The surface that this binder covers on its target, a PF07308 family protein from Fusobacteriaceae, is built from helices and the loops beside them. It offers a patch of hydrophobic side chains next to a row of acidic ones. The binder, a minibinder of 63 residues, lays its first helix across both.

Target sequence: MTNNDVLRRVRYALRINDKAMMEVFKLGGMNISLEELTALLSKPEDENFKTCNNKTLDVFLSGLITYKRGPQKNAPEKTEEVPNNKNINNYILRKLKIALAFRSEDMIDAFKTGGINMSESELSAIFRRPDHKNYREAGDKYVRVFIKGITELFRGEK

Starting binder sequence: QSIRSRIRYEIARLRFMLYELEGEANRKPRGEDDREEYERIARRAEIVRALIAILRRLLAELQ

Predicted complex (target, then binder):
């Protein structure tokens, strides 16, 4: 599952139109044109396809937090590191949790709806810092299932 | 598909609706000309909260 897939699927799940998508990127610190947005939302086989790297996805997820929750009065340090490919899935899940203001129960309900029964301890391990002894790396399946689950819960699709 | 499972699913759906309504209220108000719409969104959110509370009580009694 690529960062472009994450971008497309989150956009669909949350019903974010093109104008709002560009505002989300702007709030995350990147001014993109409609042409650039269309390229990022395109599939790899399309001629205008543009790869969404981890930095671009970080801009989107950070902007989504501001877009959904408004300006952050006591925002954490903006120097939060863009994760490497090993930790990107844990980062995606954490940023979406923040953007949607989800509690652990909401996360577990989304995973269950998408097809994975998640325990509280398993979820806690995914959200620990990578240097924690109980840290658990999230595979691509967890991101896919979570986004499928929130898509059904927000849109009522199976 | 038990009745408890169905009620739990409906609670999850209502909580997700509530997240959308609260998100709209947080971003929407810019001026006084939007006051009536903002108040409608807030009233819908209160109704959804009440429904969630009722369903949670029903779920607890079905144990």

The hydrophobic patch comprises target residues F102, I150, L153 and F154, and the acidic row comprises E105, D106 and D109. Each step mutates the baseline, which is the best design so far. All structures and changes in binding described here come from computation, not from experiment.

## Step 1: Y19H

With Y19H, the modelled interaction gets much stronger. In the binder's first helix, Y19 lies against target F102 and D106 and forms a hydrogen bond to D106. Histidine keeps these contacts and adds a hydrogen bond to the backbone of target L100. Elsewhere, binder F16 now touches D106, while binder N26 hydrogen-bonds to the backbone of target K68 and rests against R69. The smaller ring may let the helix settle more closely along the surface. Y19H enters the baseline.

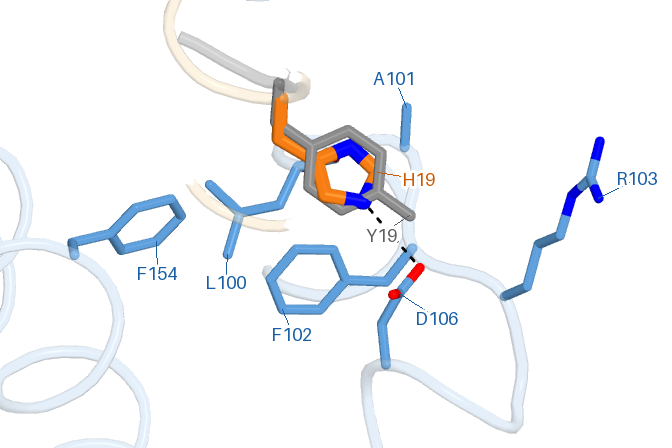
Y19H, with the old side chain in gray, the new one in orange, and target residues including L100, F102 and D106 in blue. Dashes in these pictures mark polar contacts in a single prediction; some don't hold up in repeat predictions, and the text doesn't count them.

## Step 2: F16I

F16I makes the modelled interaction much weaker. Binder F16 sits against the hydrophobic patch, touching target F102, I150, L153 and F154 as well as D106. With isoleucine, no reliable binding arrangement is found. Isoleucine is hydrophobic too, but its short, branched shape probably cannot span the patch as a flat aromatic ring does. F16 stays.

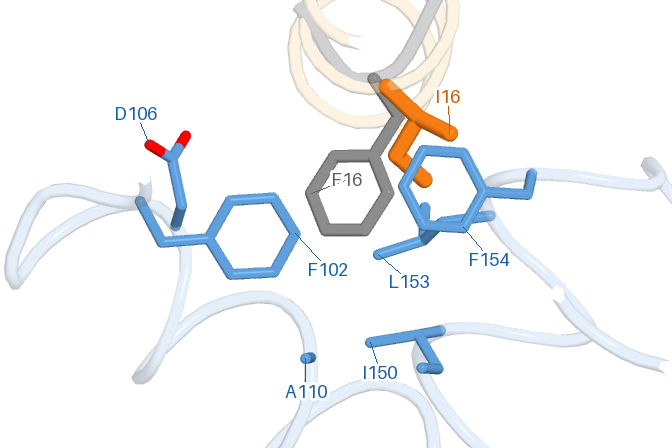
F16I, overlaid on the baseline pose, beside target F102, I150, L153 and F154.

## Step 3: R13H/R27E/R56I

The combination R13H/R27E/R56I gives a far weaker modelled interaction. In the baseline, binder R13 lies along target L153 and hydrogen-bonds to its backbone. Binder R27 touches and hydrogen-bonds to target Y67, while R56, in the second helix, only grazes target E105. The variant cannot be placed on the target with confidence and is discarded. Because the arginines change together, the loss cannot be assigned to any one of them.

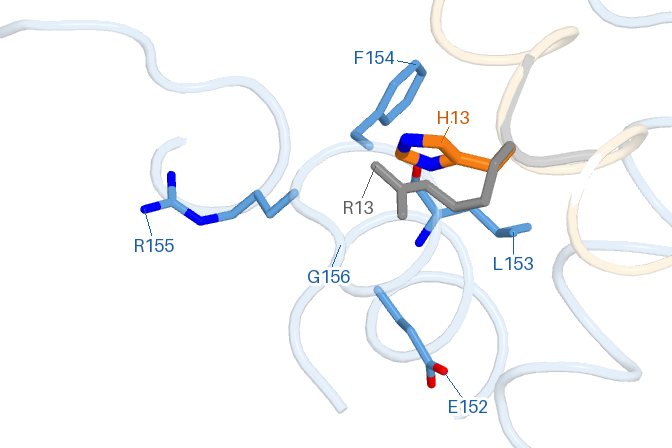
R13H, superimposed on the baseline pose, near target L153 and its neighbours from E152 to G156.

## Step 4: A12V

The modelled interaction gets weaker with A12V. Binder A12 rests against target D109, and valine retains this contact while also reaching L153. Farther along the helix, however, binder N26 loses its hydrogen bond to the backbone of target K68. The added bulk may nudge the helix, so an extra contact need not be a net gain. The baseline keeps alanine.

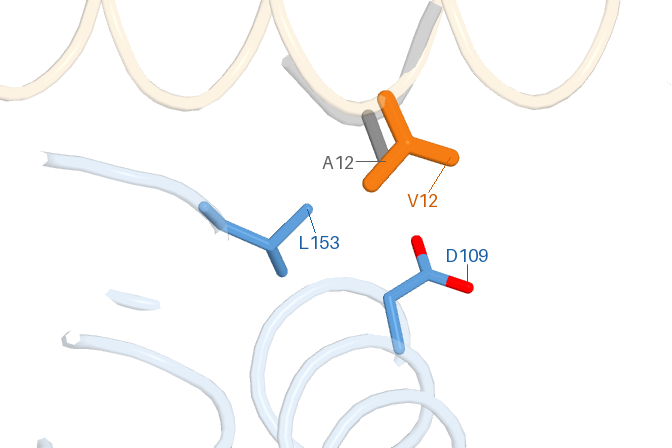
A12V beside target D109 and L153.

## Step 5: E10R/G23S/K28L

E10R/G23S/K28L strengthens the modelled interaction. Binder G23 makes only glancing contact with target K68, whereas serine sits against that lysine and hydrogen-bonds to both its backbone and its side chain. Binder positions 10, in the first helix, and 28, in the following loop, have no lasting target contact before or after.

The gain comes despite the loss of a salt bridge from binder E20 to the target's R15 and of the hydrogen bond from binder R27 to target Y67. The serine hydroxyl is the most visible explanation, although G23S is not tested alone. All three mutations join the baseline.

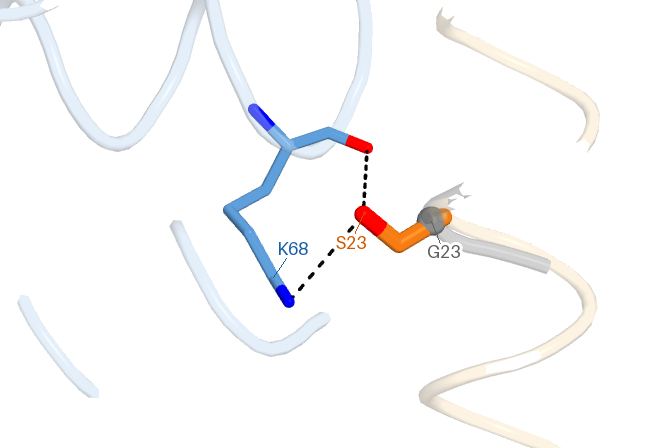
G23S next to target K68.

## Step 6: R4A

R4A leaves the modelled interaction essentially unchanged. Position 4 lies near the start of the binder's first helix, where neither arginine nor alanine makes steady contact with the target. The long, charged side chain appears dispensable, but removing it brings no benefit, so the baseline stands.

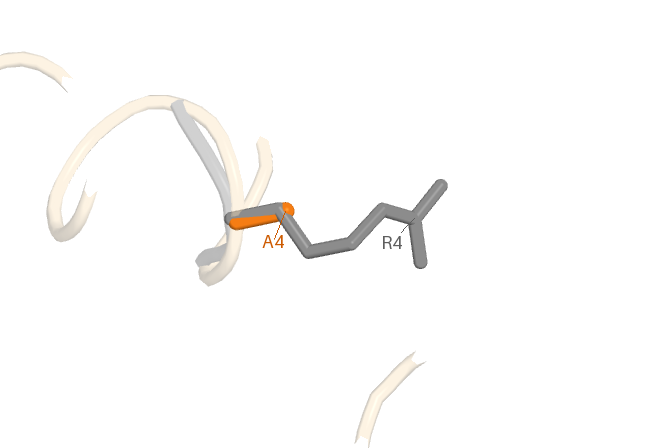
R4A, with no target residue near enough to be shown.

## Step 7: A12V/E22Q/E24Q

With A12V/E22Q/E24Q, the modelled interaction stays about the same. Binder V12 again adds target L153 to its contact with D109. Positions 22 and 24 of the same helix lose their negative charges, but do not engage the target in either form.

The penalty seen in step 4 does not recur. Both the baseline and the accompanying mutations differ here, and either could account for that. In neither setting does the valine variant offer an advantage, and this set is not adopted.

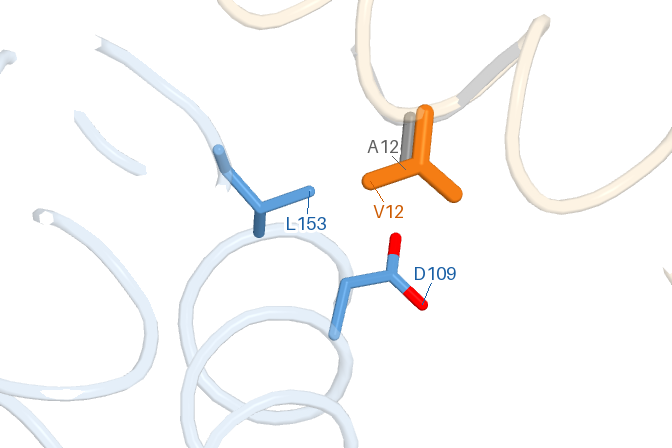
A12V with target D109 and L153.

## Step 8: R13A

The modelled interaction becomes much weaker under R13A. Binder R13 lies against target L153 and G156, where a target helix ends, and hydrogen-bonds to the L153 backbone. Alanine only brushes L153, and the distant hydrogen bond from binder N26 to target K68 also disappears. Backbone carbonyls at the end of a helix are often free to accept hydrogen bonds, which probably explains why a long donor suits this spot. Arginine is retained.

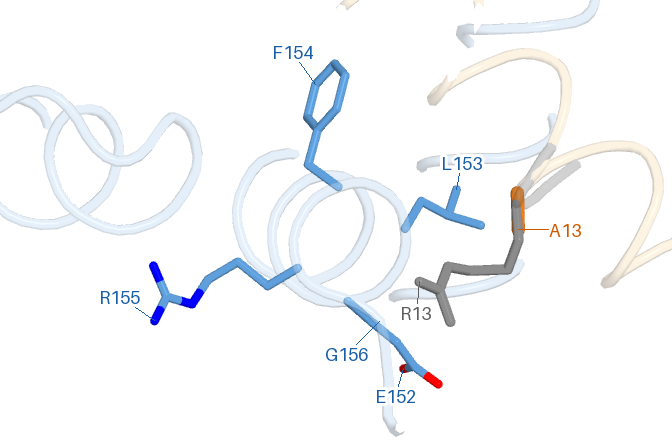
R13A facing the target segment from E152 to G156, including L153.

## Step 9: R6E

R6E makes no appreciable difference to the modelled interaction. The mutation reverses a charge early in the binder's first helix, but neither side chain has a persistent partner on the target. Charge at this position seems to matter little, and R6 stays.

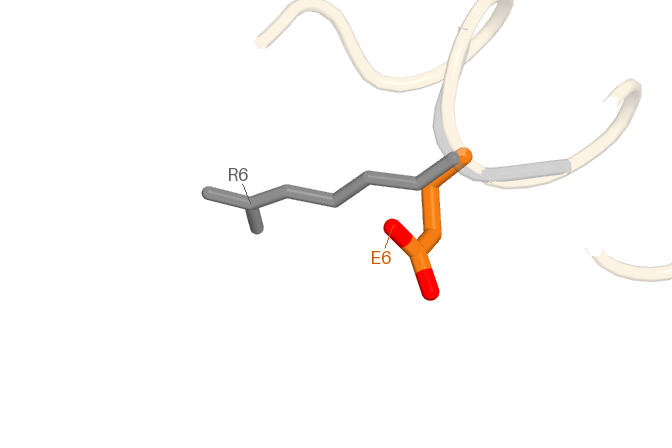
R6E, with no target residue within drawing distance.

## Step 10: Q1M/R6E/E36R

For Q1M/R6E/E36R, the modelled interaction again holds level. The same charge reversal is now accompanied by a methionine at the binder's amino terminus and an opposite reversal in its second helix. None of these positions makes regular contact with the target before or after, which fits the neutral result. The baseline is unchanged.

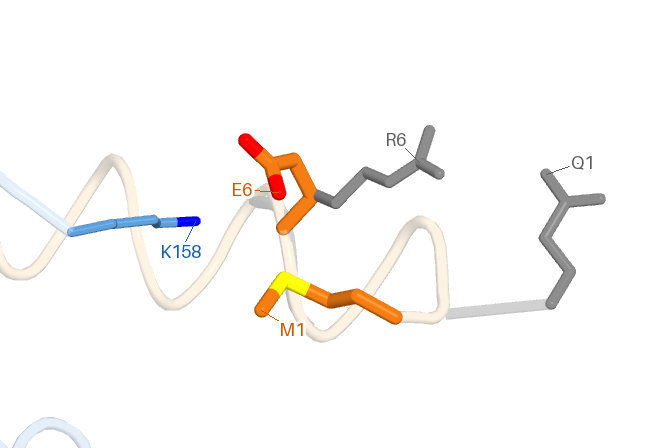
Q1M and R6E near target K158, with the baseline binder overlaid on the new pose.

## Step 11: A12E/R13W/R15M

A12E/R13W/R15M weakens the modelled interaction sharply. Binder R15 normally forms salt bridges with target E105, D106 and D109, which neutral methionine cannot do. Glutamate at binder position 12 would put a negative charge beside D109, and tryptophan would replace the arginine that reaches the L153 backbone. No dependable pose emerges, so these remain plausible causes whose shares are unknown. The variant is dropped.

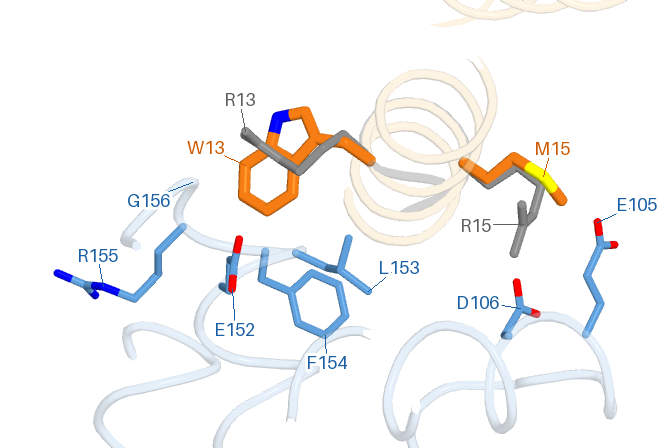
R13W and R15M, overlaid on the baseline pose, with target E105, D106 and the segment from E152 to G156.

## Step 12: R13S/F16E/E20K

A much weaker modelled interaction follows from R13S/F16E/E20K. These binder positions run along one face of the first helix, with R13 on target L153, F16 on the hydrophobic patch and E20 against target F154. Serine is probably too short to stand in for arginine, and glutamate would press a charge into nonpolar surroundings. The variant has no trustworthy pose and is set aside, leaving the separate effect of E20K unknown.

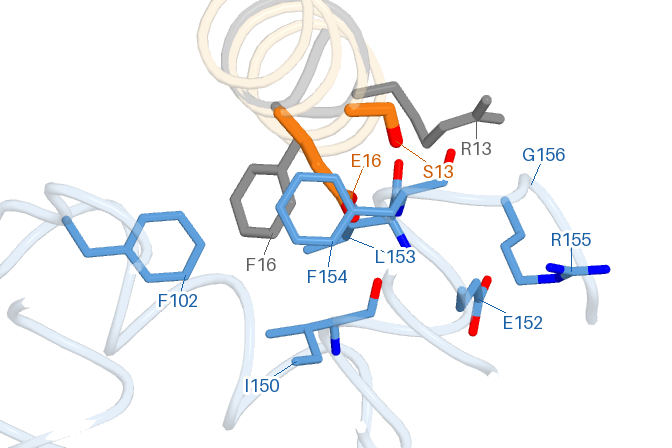
R13S and F16E, placed on the baseline pose, near target F102, I150, L153 and F154.

## Step 13: R13G/R15I/F16V

With R13G/R15I/F16V, the modelled interaction gets far weaker. The binder gives up the side chain that reaches target L153, the charge that pairs with the acidic row and the ring that covers the hydrophobic patch. Glycine also tends to destabilize helices. Any of these changes could contribute to the lack of a well-defined complex, and none is kept.

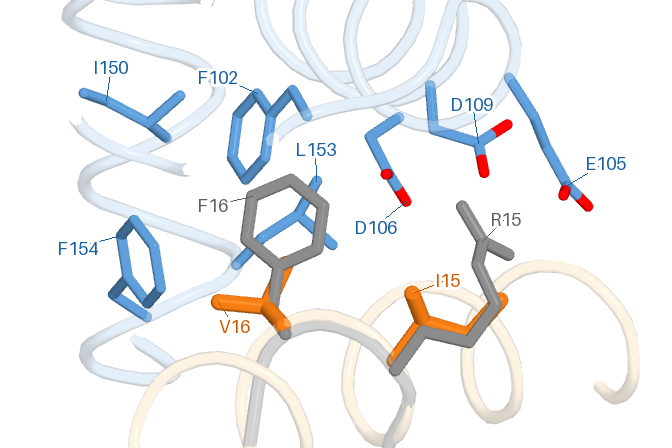
R15I and F16V, superimposed on the baseline pose, with target E105, D106, D109, F102 and F154.

## Step 14: L51R

L51R greatly weakens the modelled interaction. Position 51, in the binder's second helix, has no sustained target contact as either leucine or arginine, yet the binder shifts on the target. Direct contacts do not explain the result. One possibility is that leucine helps hold the binder's helices together and that a charged side chain disturbs their packing. L51 remains.

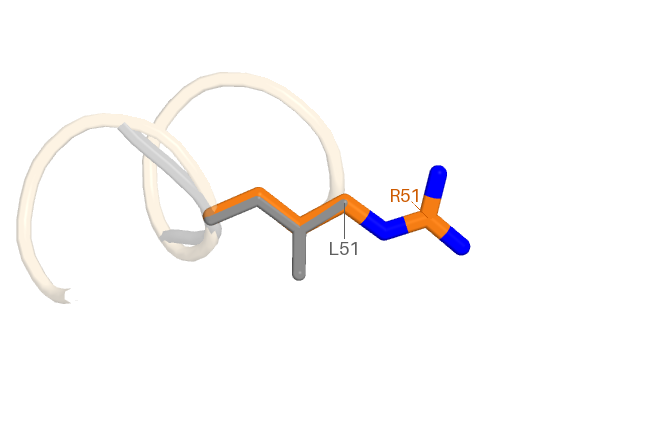
L51R, with the baseline binder overlaid on the new pose and no target residue close enough to appear.

## Step 15: R15K/F16Y/S23P

The modelled interaction is much weaker for R15K/F16Y/S23P. Lysine keeps the charge of binder R15 but lacks the broad guanidinium group that bridges target E105, D106 and D109. Tyrosine brings a hydroxyl to the hydrophobic patch. Proline removes the hydroxyl that bonds to target K68 and may kink the helix. The variant's placement is uncertain and it is not adopted. With proline present, the two conservative mutations cannot be judged individually.

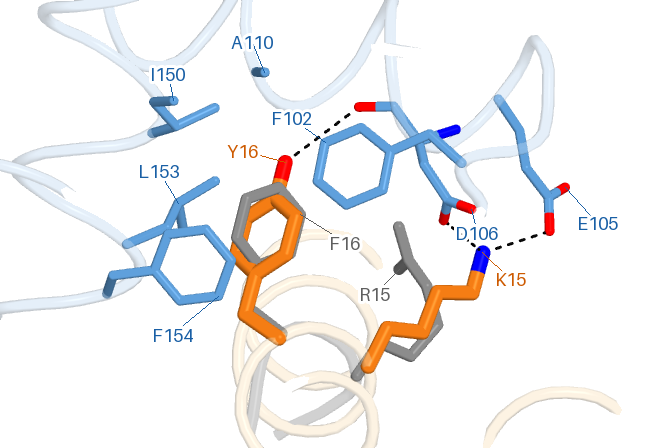
R15K and F16Y with target E105, D106, F102, I150, L153 and F154.

## Step 16: A45K

A45K has little or no effect on the modelled interaction. Neither alanine nor lysine at this position in the binder's second helix holds a contact with the target. Unlike position 51, it accommodates a long, positive side chain, perhaps because it is more exposed to solvent. With nothing gained, the baseline keeps A45.

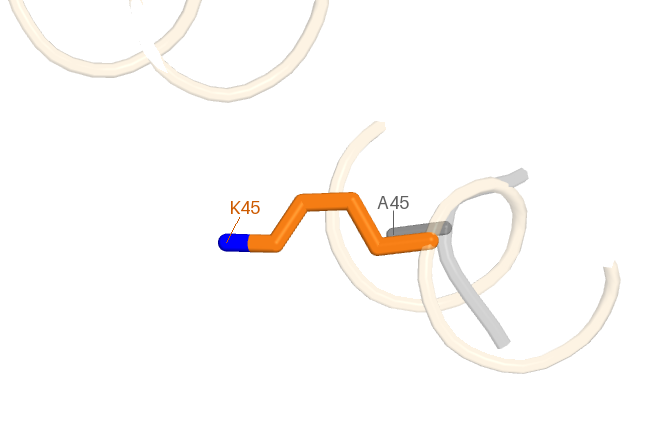
A45K, with no target residue close enough to draw.

## Step 17: R15E

Under R15E, the modelled interaction gets much weaker. Binder R15 lies against target E105 and forms salt bridges with E105, D106 and D109, whereas the glutamate variant yields no credible pose. The likely reason is that attraction to the acidic row becomes repulsion. This mutation isolates position 15, although it does not separate the loss of arginine from the arrival of a negative charge. R15 is kept.

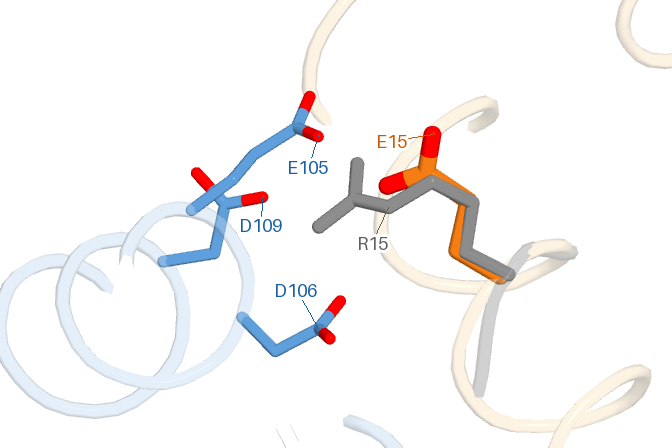
R15E, overlaid on the baseline pose, facing target E105, D106 and D109.

## Step 18: R13L

R13L leaves the modelled interaction much weaker. Leucine still touches target L153 and exchanges the contact with G156 for one with E157, while binder R10 gains a salt bridge to E157. But leucine cannot supply arginine's hydrogen bond to the L153 backbone, and binder N26 again loses its bond to the K68 backbone. Together with R13A, this suggests that nonpolar contact cannot replace a long hydrogen-bond donor here. The baseline keeps R13.

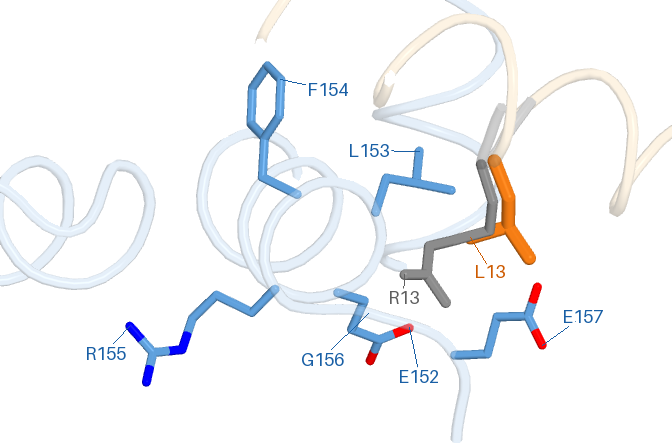
R13L beside target L153, G156 and E157.

## What the target favors

The best design is the baseline reached in step 5. It carries E10R/Y19H/G23S/K28L, and its modelled interaction is much stronger than that of the starting binder, with a confidently predicted interface.

Final binder sequence: QSIRSRIRYRIARLRFMLHELESEANRLPRGEDDREEYERIARRAEIVRALIAILRRLLAELQ

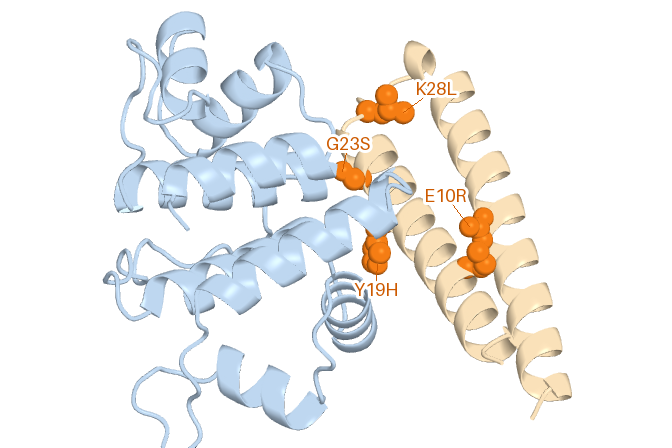
The whole final complex, with the target in pale blue, the binder in pale orange and the side chains that differ from the start as orange spheres.

The predictions favor a binder helix that presents R13, R15 and F16 together. Arginine at 13 reaches the backbone of target L153, arginine at 15 pairs with target E105, D106 and D109, and phenylalanine at 16 spans target F102, I150, L153 and F154. At binder position 19, histidine is preferred to tyrosine against target F102 and D106, although its bond to L100 is not among the final model's contacts.

A small alanine suffices at binder position 12. Serine at 23 appears to suit target K68, though the evidence comes from a combined change. Binder Y9 against target E152 and L153, E20 against F154, N26 against K68 and R69, and R27 against Y67 complete the interface, but none is tested alone.

The predictions argue against alanine or leucine at binder position 13, a negative charge at 15, and isoleucine in place of the ring at 16. They also disfavor arginine at 51, even though that position lies outside the interface. Positions 4, 6 and 45 tolerate the mutations tried, with no predicted gain in binding.